# Nanobody variants against a bacterial terminase

The target is a bacterial terminase, possibly a single domain of it.

Target sequence: MKPPKYLKRPGRQLFRRIQAEYGITDAGGIALLVRAAECQDRLAAAWKIIDEEGEVTRDRYGNSRLHPAMALEKDARAGFLQAMKQLNLDVEPLKSPGRQGKKF

Starting nanobody, numbered sequentially along the chain: QVQLQESGGGLVQAGGSLRLSCAASGRTFSIFIMGWFRQAPGKEREFVAAISNFGDLTKYVDSVKGRFTISRDNSKNTVYLEMNSLKPEDTAVYYCGALLGSWPRAGNPGDYDYWGQGTQVTVSS

This is the structural model for those sequences.
């Protein structure tokens, strides 16, 4: 199935790669994959903004503020991971918080 | 689950070039941010370069910018580090890492989910 035309390059590439790797053809699975691809597009956009502008900005009065793209990144990442989990694609790491599961 | 294996290290004279590869096993390689890190004896593992899951963003530590190039080929589940104009201070064990997370954290080794075993790069004067 073709990815929706409104997807940008990151979302289209995600859609095509995951569909090919898992052979997703059912309507429910395609809807979840579209959602993941939309989140990937938002992630890529937010990541670029954060790279260019930093995580913290200052207003004209000198007050530090978290860049709005940080909230967008967090929400898009949560949506992406939720869609991938609902697709049951086994994408979550097997690590424990901070103490286990890493070789480093 | 992802398993990572680095290759391409070796001994090279200053000014030389090496190309490191990191092969990943498993599916869904394309969802991981990939990074290269290095560790010299007696030092902590330091960030070298990172690439986003589809290659649209890259970042480098300042000391390698212009000399090293990170790339990936998702069809081969492989990330590369092309190292040119090598210096003795580039001598280290080089590790690839995979991050299922946030791009702003891509320079932080503590946030990476999977690591390779490392490959030694030695640059003689």
């Amino acid at each position: 199935m073709k990815p929706p035309k409104y997807l940008k390059r990151p979302g289209r590439q995600l859609f095509r790669r995951i569909q090919a790797e898992y052979g997703i053809t059912d309507a429910g699975g395609i809807a979840l994959l579209v959602r993941a691809a939309e989140c990937q597009d938002r992630l890529a956009a937010a990541w670029k903004i954060i790279d260019e502008e930093g995580e913290v900005t200052r207003d004209r009065y000198g007050n530090s503020r978290l860049h709005p793209a940080m909230a967008l990144e967090k929400d898009a990442r949560a949506g992406f991971l939720q869609a991938m989990k609902q697709l049951n694609l086994d994408v979550e790491p097997l690590k424990s918080p901070g103490r286990q599961g890493k070789k480093f | 689950q992802v398993q990572l294996q680095e290759s391409g290290g070796g001994l090279v004279q200053a000014g030389g070039s090496l190309r490191l590869s990191c092969a990943a096993s498993g599916r869904t390689f394309s969802i991981f941010i990939m990074g290269w890190f290095r560790q010299a004896p007696g030092k902590e593992r330091e960030f070298v370069a990172a690439i986003s899951n589809f290659g649209d963003l890259t970042k480098y530590v300042d000391s390698v910018k212009g000399r090293f190039t990170i790339s990936r080929d998702n069809s081969k589940n492989t990330v590369y580090l092309e190292m040119n104009s090598l210096k003795p201070e580039d001598t280290a064990v080089y590790y690839c890492g995979a991050l299922l997370g946030s791009w702003p954290r891509a320079g932080n080794p503590g946030d990476y989910d999977y690591w390779g075993q490392g490959t030694q790069v030695t640059v003689s004067s």

Every structure and every effect on binding described here is predicted by computation, and none is measured.

## 1. N53Q

With N53Q in CDR2, the nanobody is predicted to bind far worse than the starting design, which serves as the baseline. N53 hydrogen-bonds to the target's Q40, while the glutamine variant yields no reliable bound structure. The amide is the same, so the extra methylene may put it out of position. The swap is dropped.

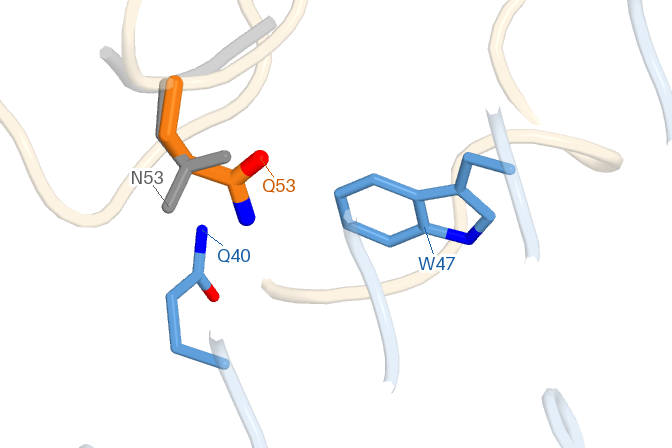
N53Q beside target Q40 and W47, with the old side chain gray, the new one orange and target residues blue. In every panel, a dashed line is a polar contact in that particular model; the description keeps to bonds found in a majority of the models.

## 2. G110S

G110S, in CDR3, leaves predicted affinity essentially unchanged. The glycine has no consistent partner, and serine only grazes the target's F104. Binder L100 gains contact with target V91, to no evident benefit. The baseline keeps G110.

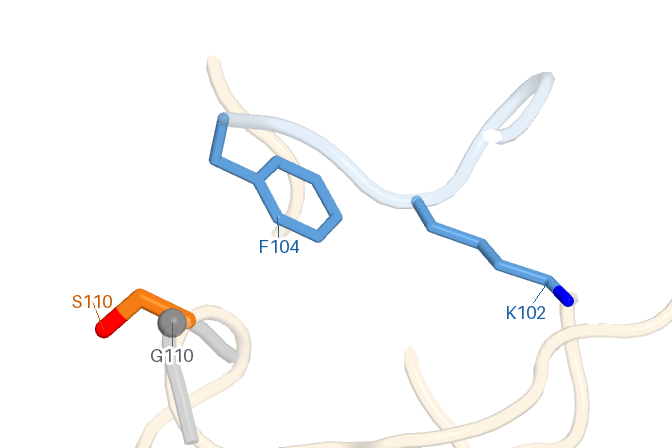
G110S with target K102 and F104.

## 3. I31F

The CDR1 swap I31F makes the modelled interaction weaker. Isoleucine rests against target F80 and V91. Phenylalanine keeps both and also reaches L14, I18 and M84, but binder T28 loses its packing against target Y22. The ring suits this hydrophobic patch chemically, yet may be bulky enough to displace the loop. I31 stays.

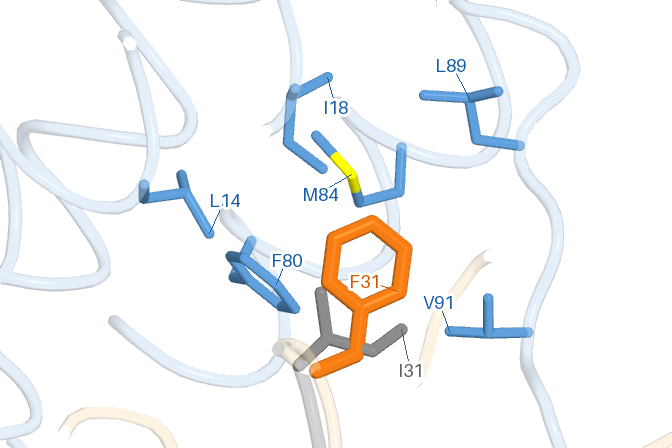
I31F among target L14, I18, F80, M84, L89 and V91.

## 4. W103F

Predicted affinity falls with W103F in CDR3. Tryptophan lies against target W47 and D51 and hydrogen-bonds to D51. Phenylalanine retains only W47, which binder P104 now touches as well. The missing indole NH is a likely cause, though the smaller ring may also matter. The swap is discarded.

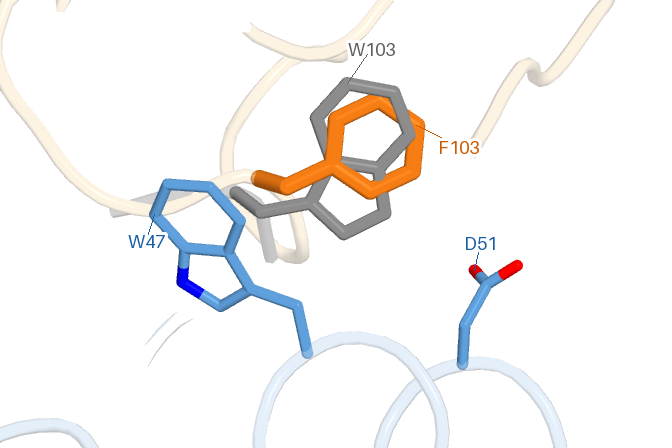
W103F next to target W47 and D51.

## 5. P104G

P104G, also in CDR3, is much less likely to bind, by the model. Proline sits against target I50, whereas glycine merely brushes E55 and E73, and the salt bridge from binder K59 to target D51 disappears. New hydrogen bonds, from framework N74 and N77 to target R17 and from binder L100 to target R77, do not compensate. Losing the nonpolar side chain probably loosens the loop and shifts the pose. P104 is retained.

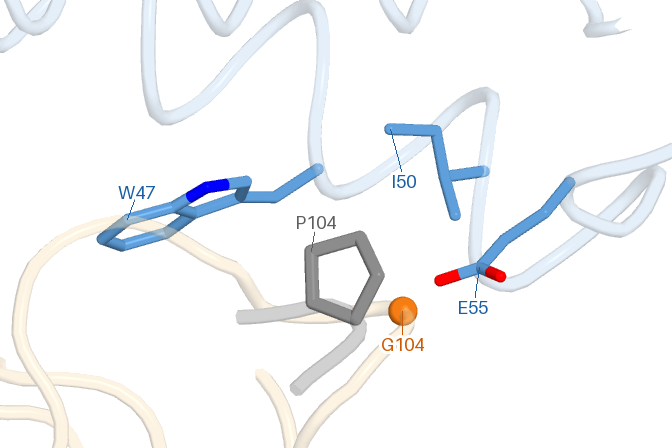
P104G with target W47, I50 and E55.

## 6. F54S

Predicted affinity rises with the CDR2 swap F54S. Phenylalanine lies against target Q13, L14 and Q40. Serine gives these up for contact with P10 and a backbone hydrogen bond with R9, while binder L100 picks up target V91. The rigid ring may have fitted poorly here despite its contacts. This variant becomes the baseline.

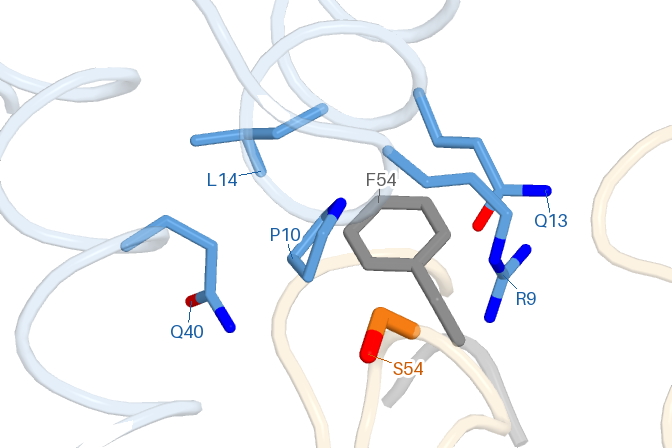
F54S near target R9, P10, Q13, L14 and Q40.

## 7. P104L

On the S54 baseline, P104L is predicted to bind about equally well. Proline here contacts target I50, E55 and M70; leucine keeps I50 and M70 and exchanges E55 for E73. Binder I33 and S52 lose target W47, and S54 loses its bond to target R9. Set beside the glycine result, this suggests that a nonpolar side chain matters more than proline's ring. The swap is not kept.

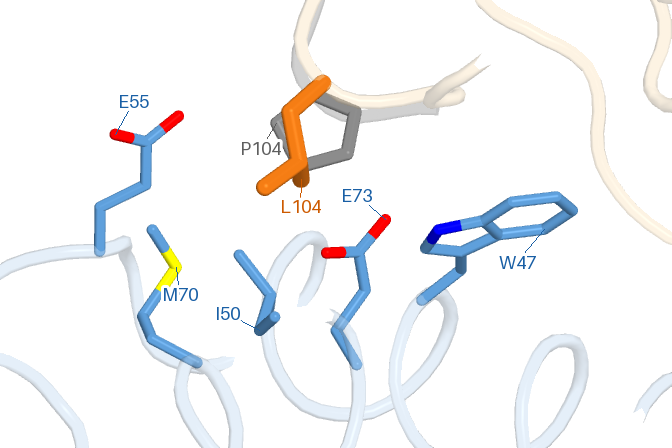
P104L among target W47, I50, E55, M70 and E73.

## 8. S54M

The modelled interaction gets stronger with S54M. Methionine gives up serine's backbone hydrogen bond with target R9, keeps P10, and recovers Q13, L14 and Q40, the residues phenylalanine touched. Binder T28 loses contact with target V91. A flexible nonpolar chain plausibly fills space that serine leaves empty, without the awkward fit of a ring. M54 enters the baseline.

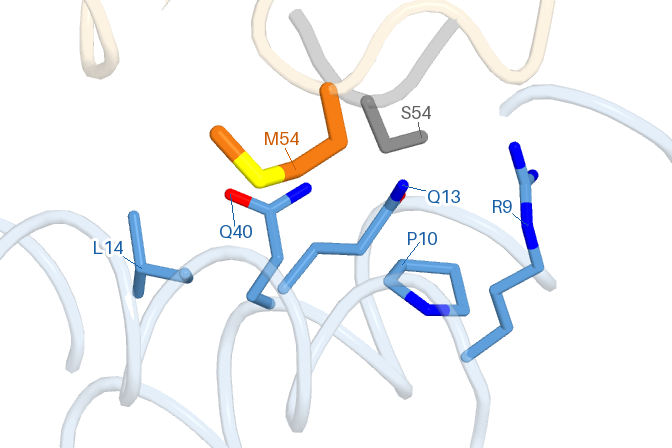
S54M near target R9, P10, Q13, L14 and Q40.

## 9. P104L

With M54 in place, P104L makes no appreciable difference to predicted affinity. Proline's contacts with target I50 and E55 give way to leucine's with I50, M70 and E73. Binder I33 and S52 again come away from target W47, so local gains may be offset nearby. The baseline keeps proline.

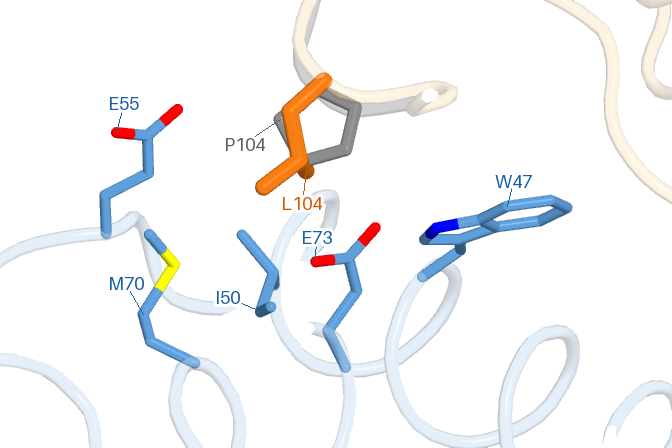
P104L with target W47, I50, E55, M70 and E73.

## 10. G110V

The CDR3 variant G110V is about as likely to bind as the baseline, by the model. Glycine only skims target R99, and valine finds no lasting partner. A salt bridge appears between binder R105 and target E55 without changing the outcome. Like the serine variant, this one suggests a peripheral position, and it is set aside.

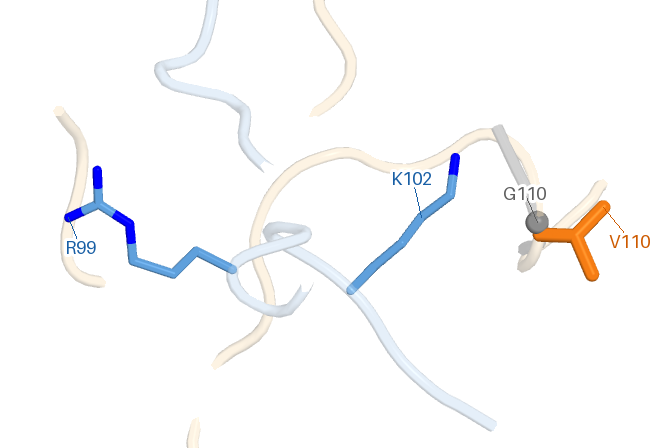
G110V with target R99 and K102.

## 11. G101I

Predicted affinity is higher with G101I in CDR3. Glycine has only glancing contact with target W47 and R77, while isoleucine nestles among L43, W47, R77, F80 and L81. Binder P104 gains target W47 and E73, and binder R105 pairs with target E55. In exchange, binder S102 loses its hydrogen bond to E73 and its packing against R77, and binder R27 leaves target Y22. Filling a largely hydrophobic hollow probably outweighs these losses. I101 is carried forward.

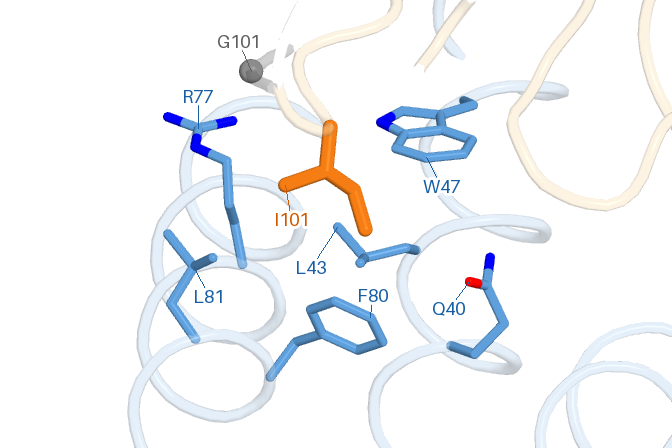
G101I among target Q40, L43, W47, R77, F80 and L81.

## 12. F32I

F32I, in CDR1, is predicted to bind worse. Phenylalanine touches target V91, and isoleucine makes no persistent contact, although binder L100 now reaches V91. The shorter, branched side chain may fall short of the target or support the loop less well. F32 remains.

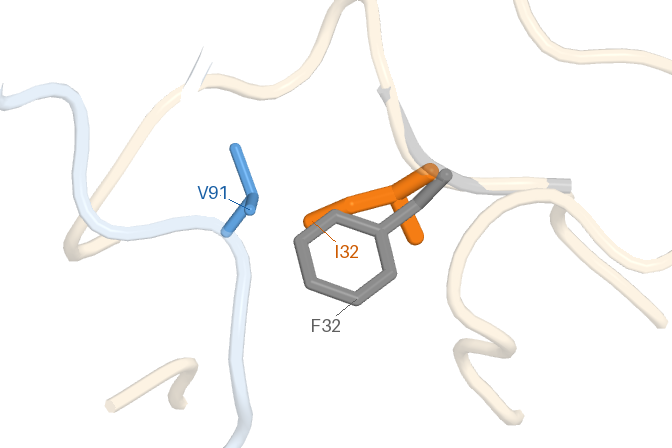
F32I beside target V91.

## 13. S52A

The modelled interaction holds steady with S52A in CDR2. Serine and alanine both sit against target W47, so the hydroxyl appears dispensable. With nothing gained, the baseline keeps serine.

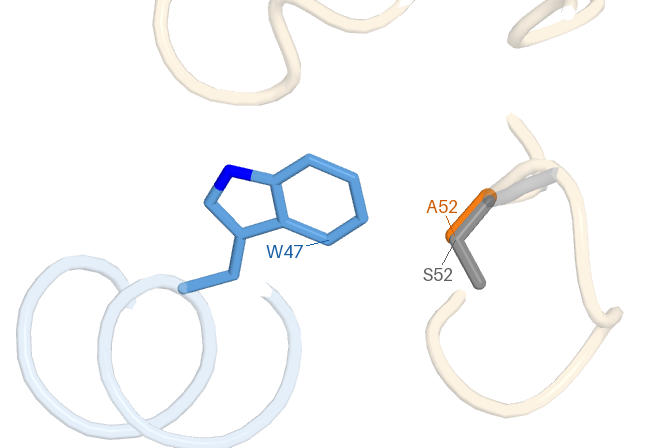
S52A beside target W47.

## 14. D56W

The CDR2 swap D56W lowers predicted affinity. Aspartate touches target P10, and tryptophan extends this to Q40, A44 and W47. Binder T28 gains target V91, but binder M54 loses P10 and Q40. The large indole seems to compete for the surface that methionine was using. The swap is dropped.

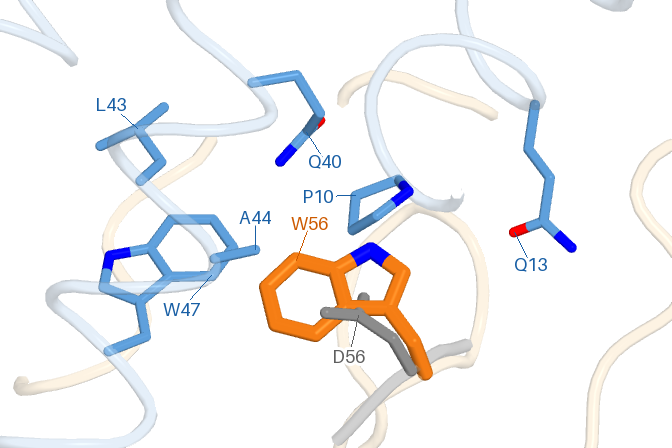
D56W among target P10, Q13, Q40, L43, A44 and W47.

## 15. Y114D

Predicted affinity stays about level with Y114D, at the end of CDR3. Tyrosine lies against target P93 and hydrogen-bonds to the backbone of E92, and aspartate keeps neither contact. These interactions evidently add little in the model, perhaps because they lie at the rim of the interface. The baseline is unchanged.

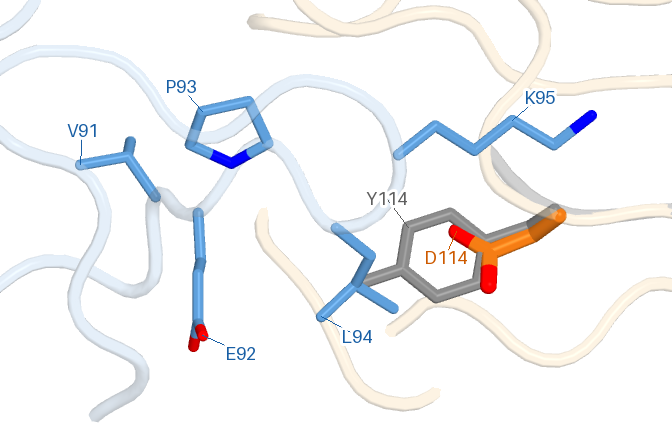
Y114D alongside target V91, E92, P93, L94 and K95.

## 16. L57Y

L57Y in CDR2 leaves the nanobody less likely to bind, by the model. Leucine rests against target W47 and K48. Tyrosine keeps K48 but trades W47 for A44, hydrogen-bonding to its backbone. Binder M54 loses target P10, and binder P104 loses W47. A new backbone hydrogen bond between binder R27 and target Y22, and contact between binder L100 and target V91, do not make up for this. Poorer packing around W47 is a plausible cause, and L57 stays.

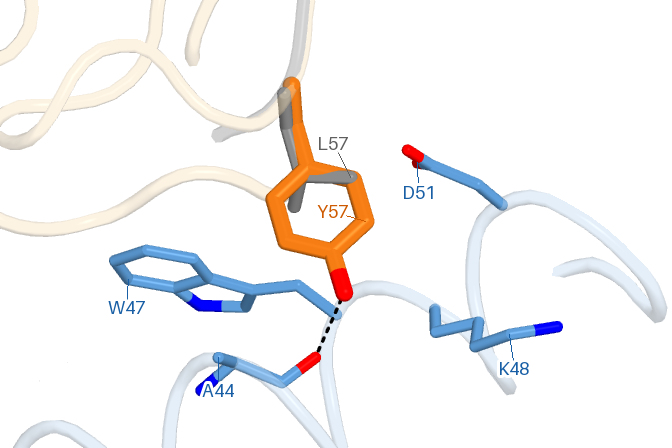
L57Y with target A44, W47, K48 and D51.

## 17. S102F

With S102F in CDR3, the modelled interaction is neither stronger nor weaker to any clear degree. Serine only just reaches target E73 and R77, while phenylalanine lies against both, and binder L100 gains target V91. Covering these charged residues with a nonpolar ring may offer little reward. The swap is not adopted.

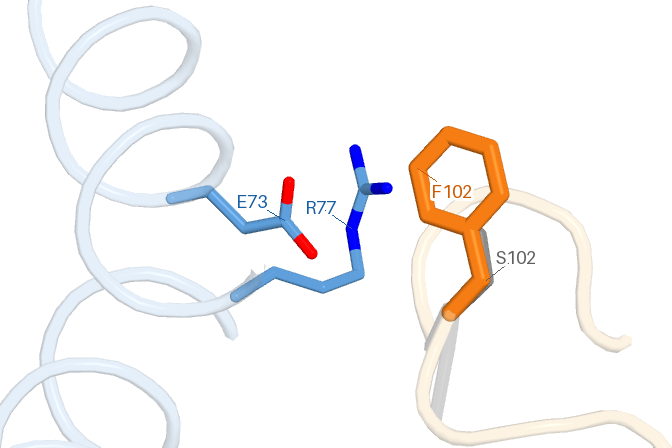
S102F beside target E73 and R77.

## 18. R27L

The CDR1 variant R27L is predicted to bind much as the baseline does. Arginine touches target V91, and leucine has no regular partner. Neither that contact nor the positive charge seems important. R27 is left in place.

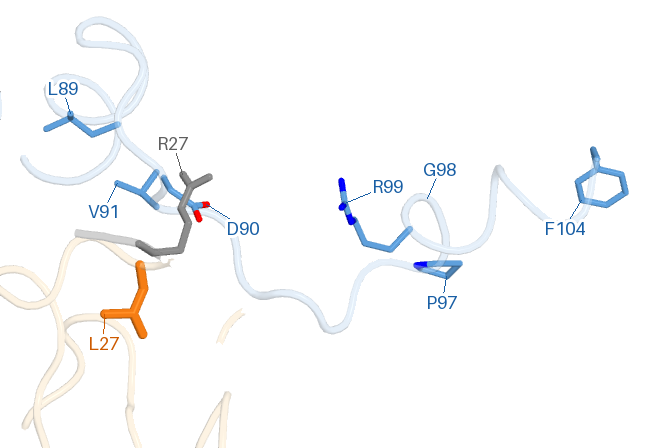
R27L with target L89, D90, V91, P97, G98, R99 and F104.

## 19. L100R

Predicted affinity hardly moves with L100R in CDR3. Leucine contacts target L81 and P93. Arginine keeps L81, loses P93 and forms a salt bridge with D90, while binder T28 gains target L89 and binder P104 gains target M70. The new charge pair may simply balance the lost nonpolar contact. The baseline keeps L100.

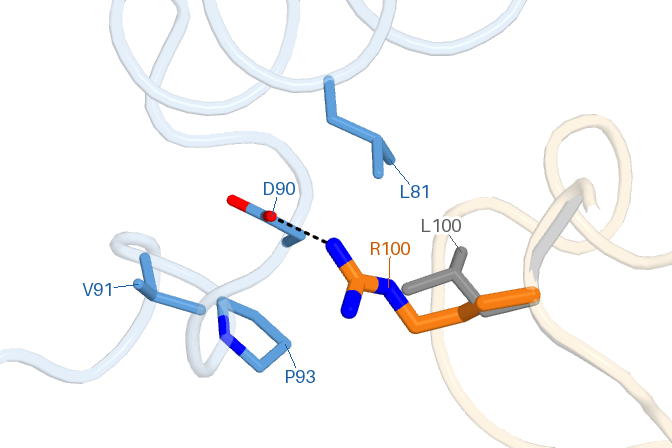
L100R among target L81, D90, V91 and P93.

## The best design and what the target favors

The best design is variant 11, which carries F54M, reached by way of serine, and G101I. It is predicted to bind far better than the starting nanobody, and its interface is modelled with confidence.

Final sequence: QVQLQESGGGLVQAGGSLRLSCAASGRTFSIFIMGWFRQAPGKEREFVAAISNMGDLTKYVDSVKGRFTISRDNSKNTVYLEMNSLKPEDTAVYYCGALLISWPRAGNPGDYDYWGQGTQVTVSS

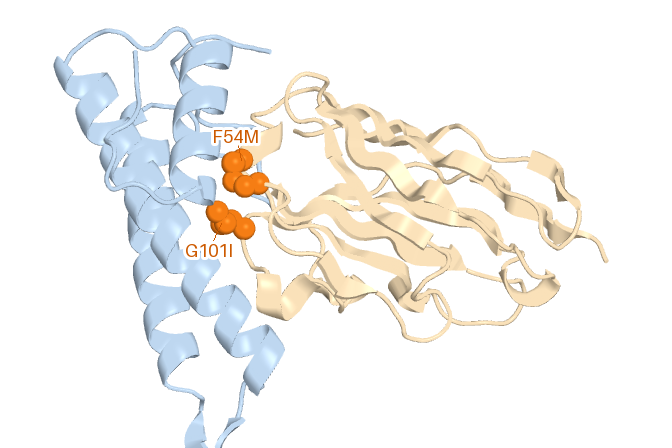
The final complex, with the target pale blue, the binder pale orange and side chains that differ from the start as orange spheres.

The predictions favor close nonpolar packing around the target's W47, which binder I33, S52, L57, I101, W103 and P104 all touch. Position 101 benefits from isoleucine reaching toward target L43, F80 and L81. Position 104 accepts proline or leucine, and 52 serine or alanine. Against target P10, Q13, L14 and Q40, position 54 does best with flexible methionine, ahead of serine and then phenylalanine. Near target V91, CDR1 prefers isoleucine at 31 and phenylalanine at 32.

The polar contacts to preserve are binder N53 with target Q40 and binder W103 with target D51, since even conservative swaps at these positions lower predicted affinity. Binder K59 also pairs with D51, though no variant tests it directly. Positions 27, 100, 102, 110 and 114 tolerate the swaps tried, without gain.

The predictions argue against lengthening N53, shrinking W103 or F32, and placing glycine at 104. They also disfavor aromatic rings at 31, 56 and 57, where each ring tried makes new contacts but disturbs existing ones.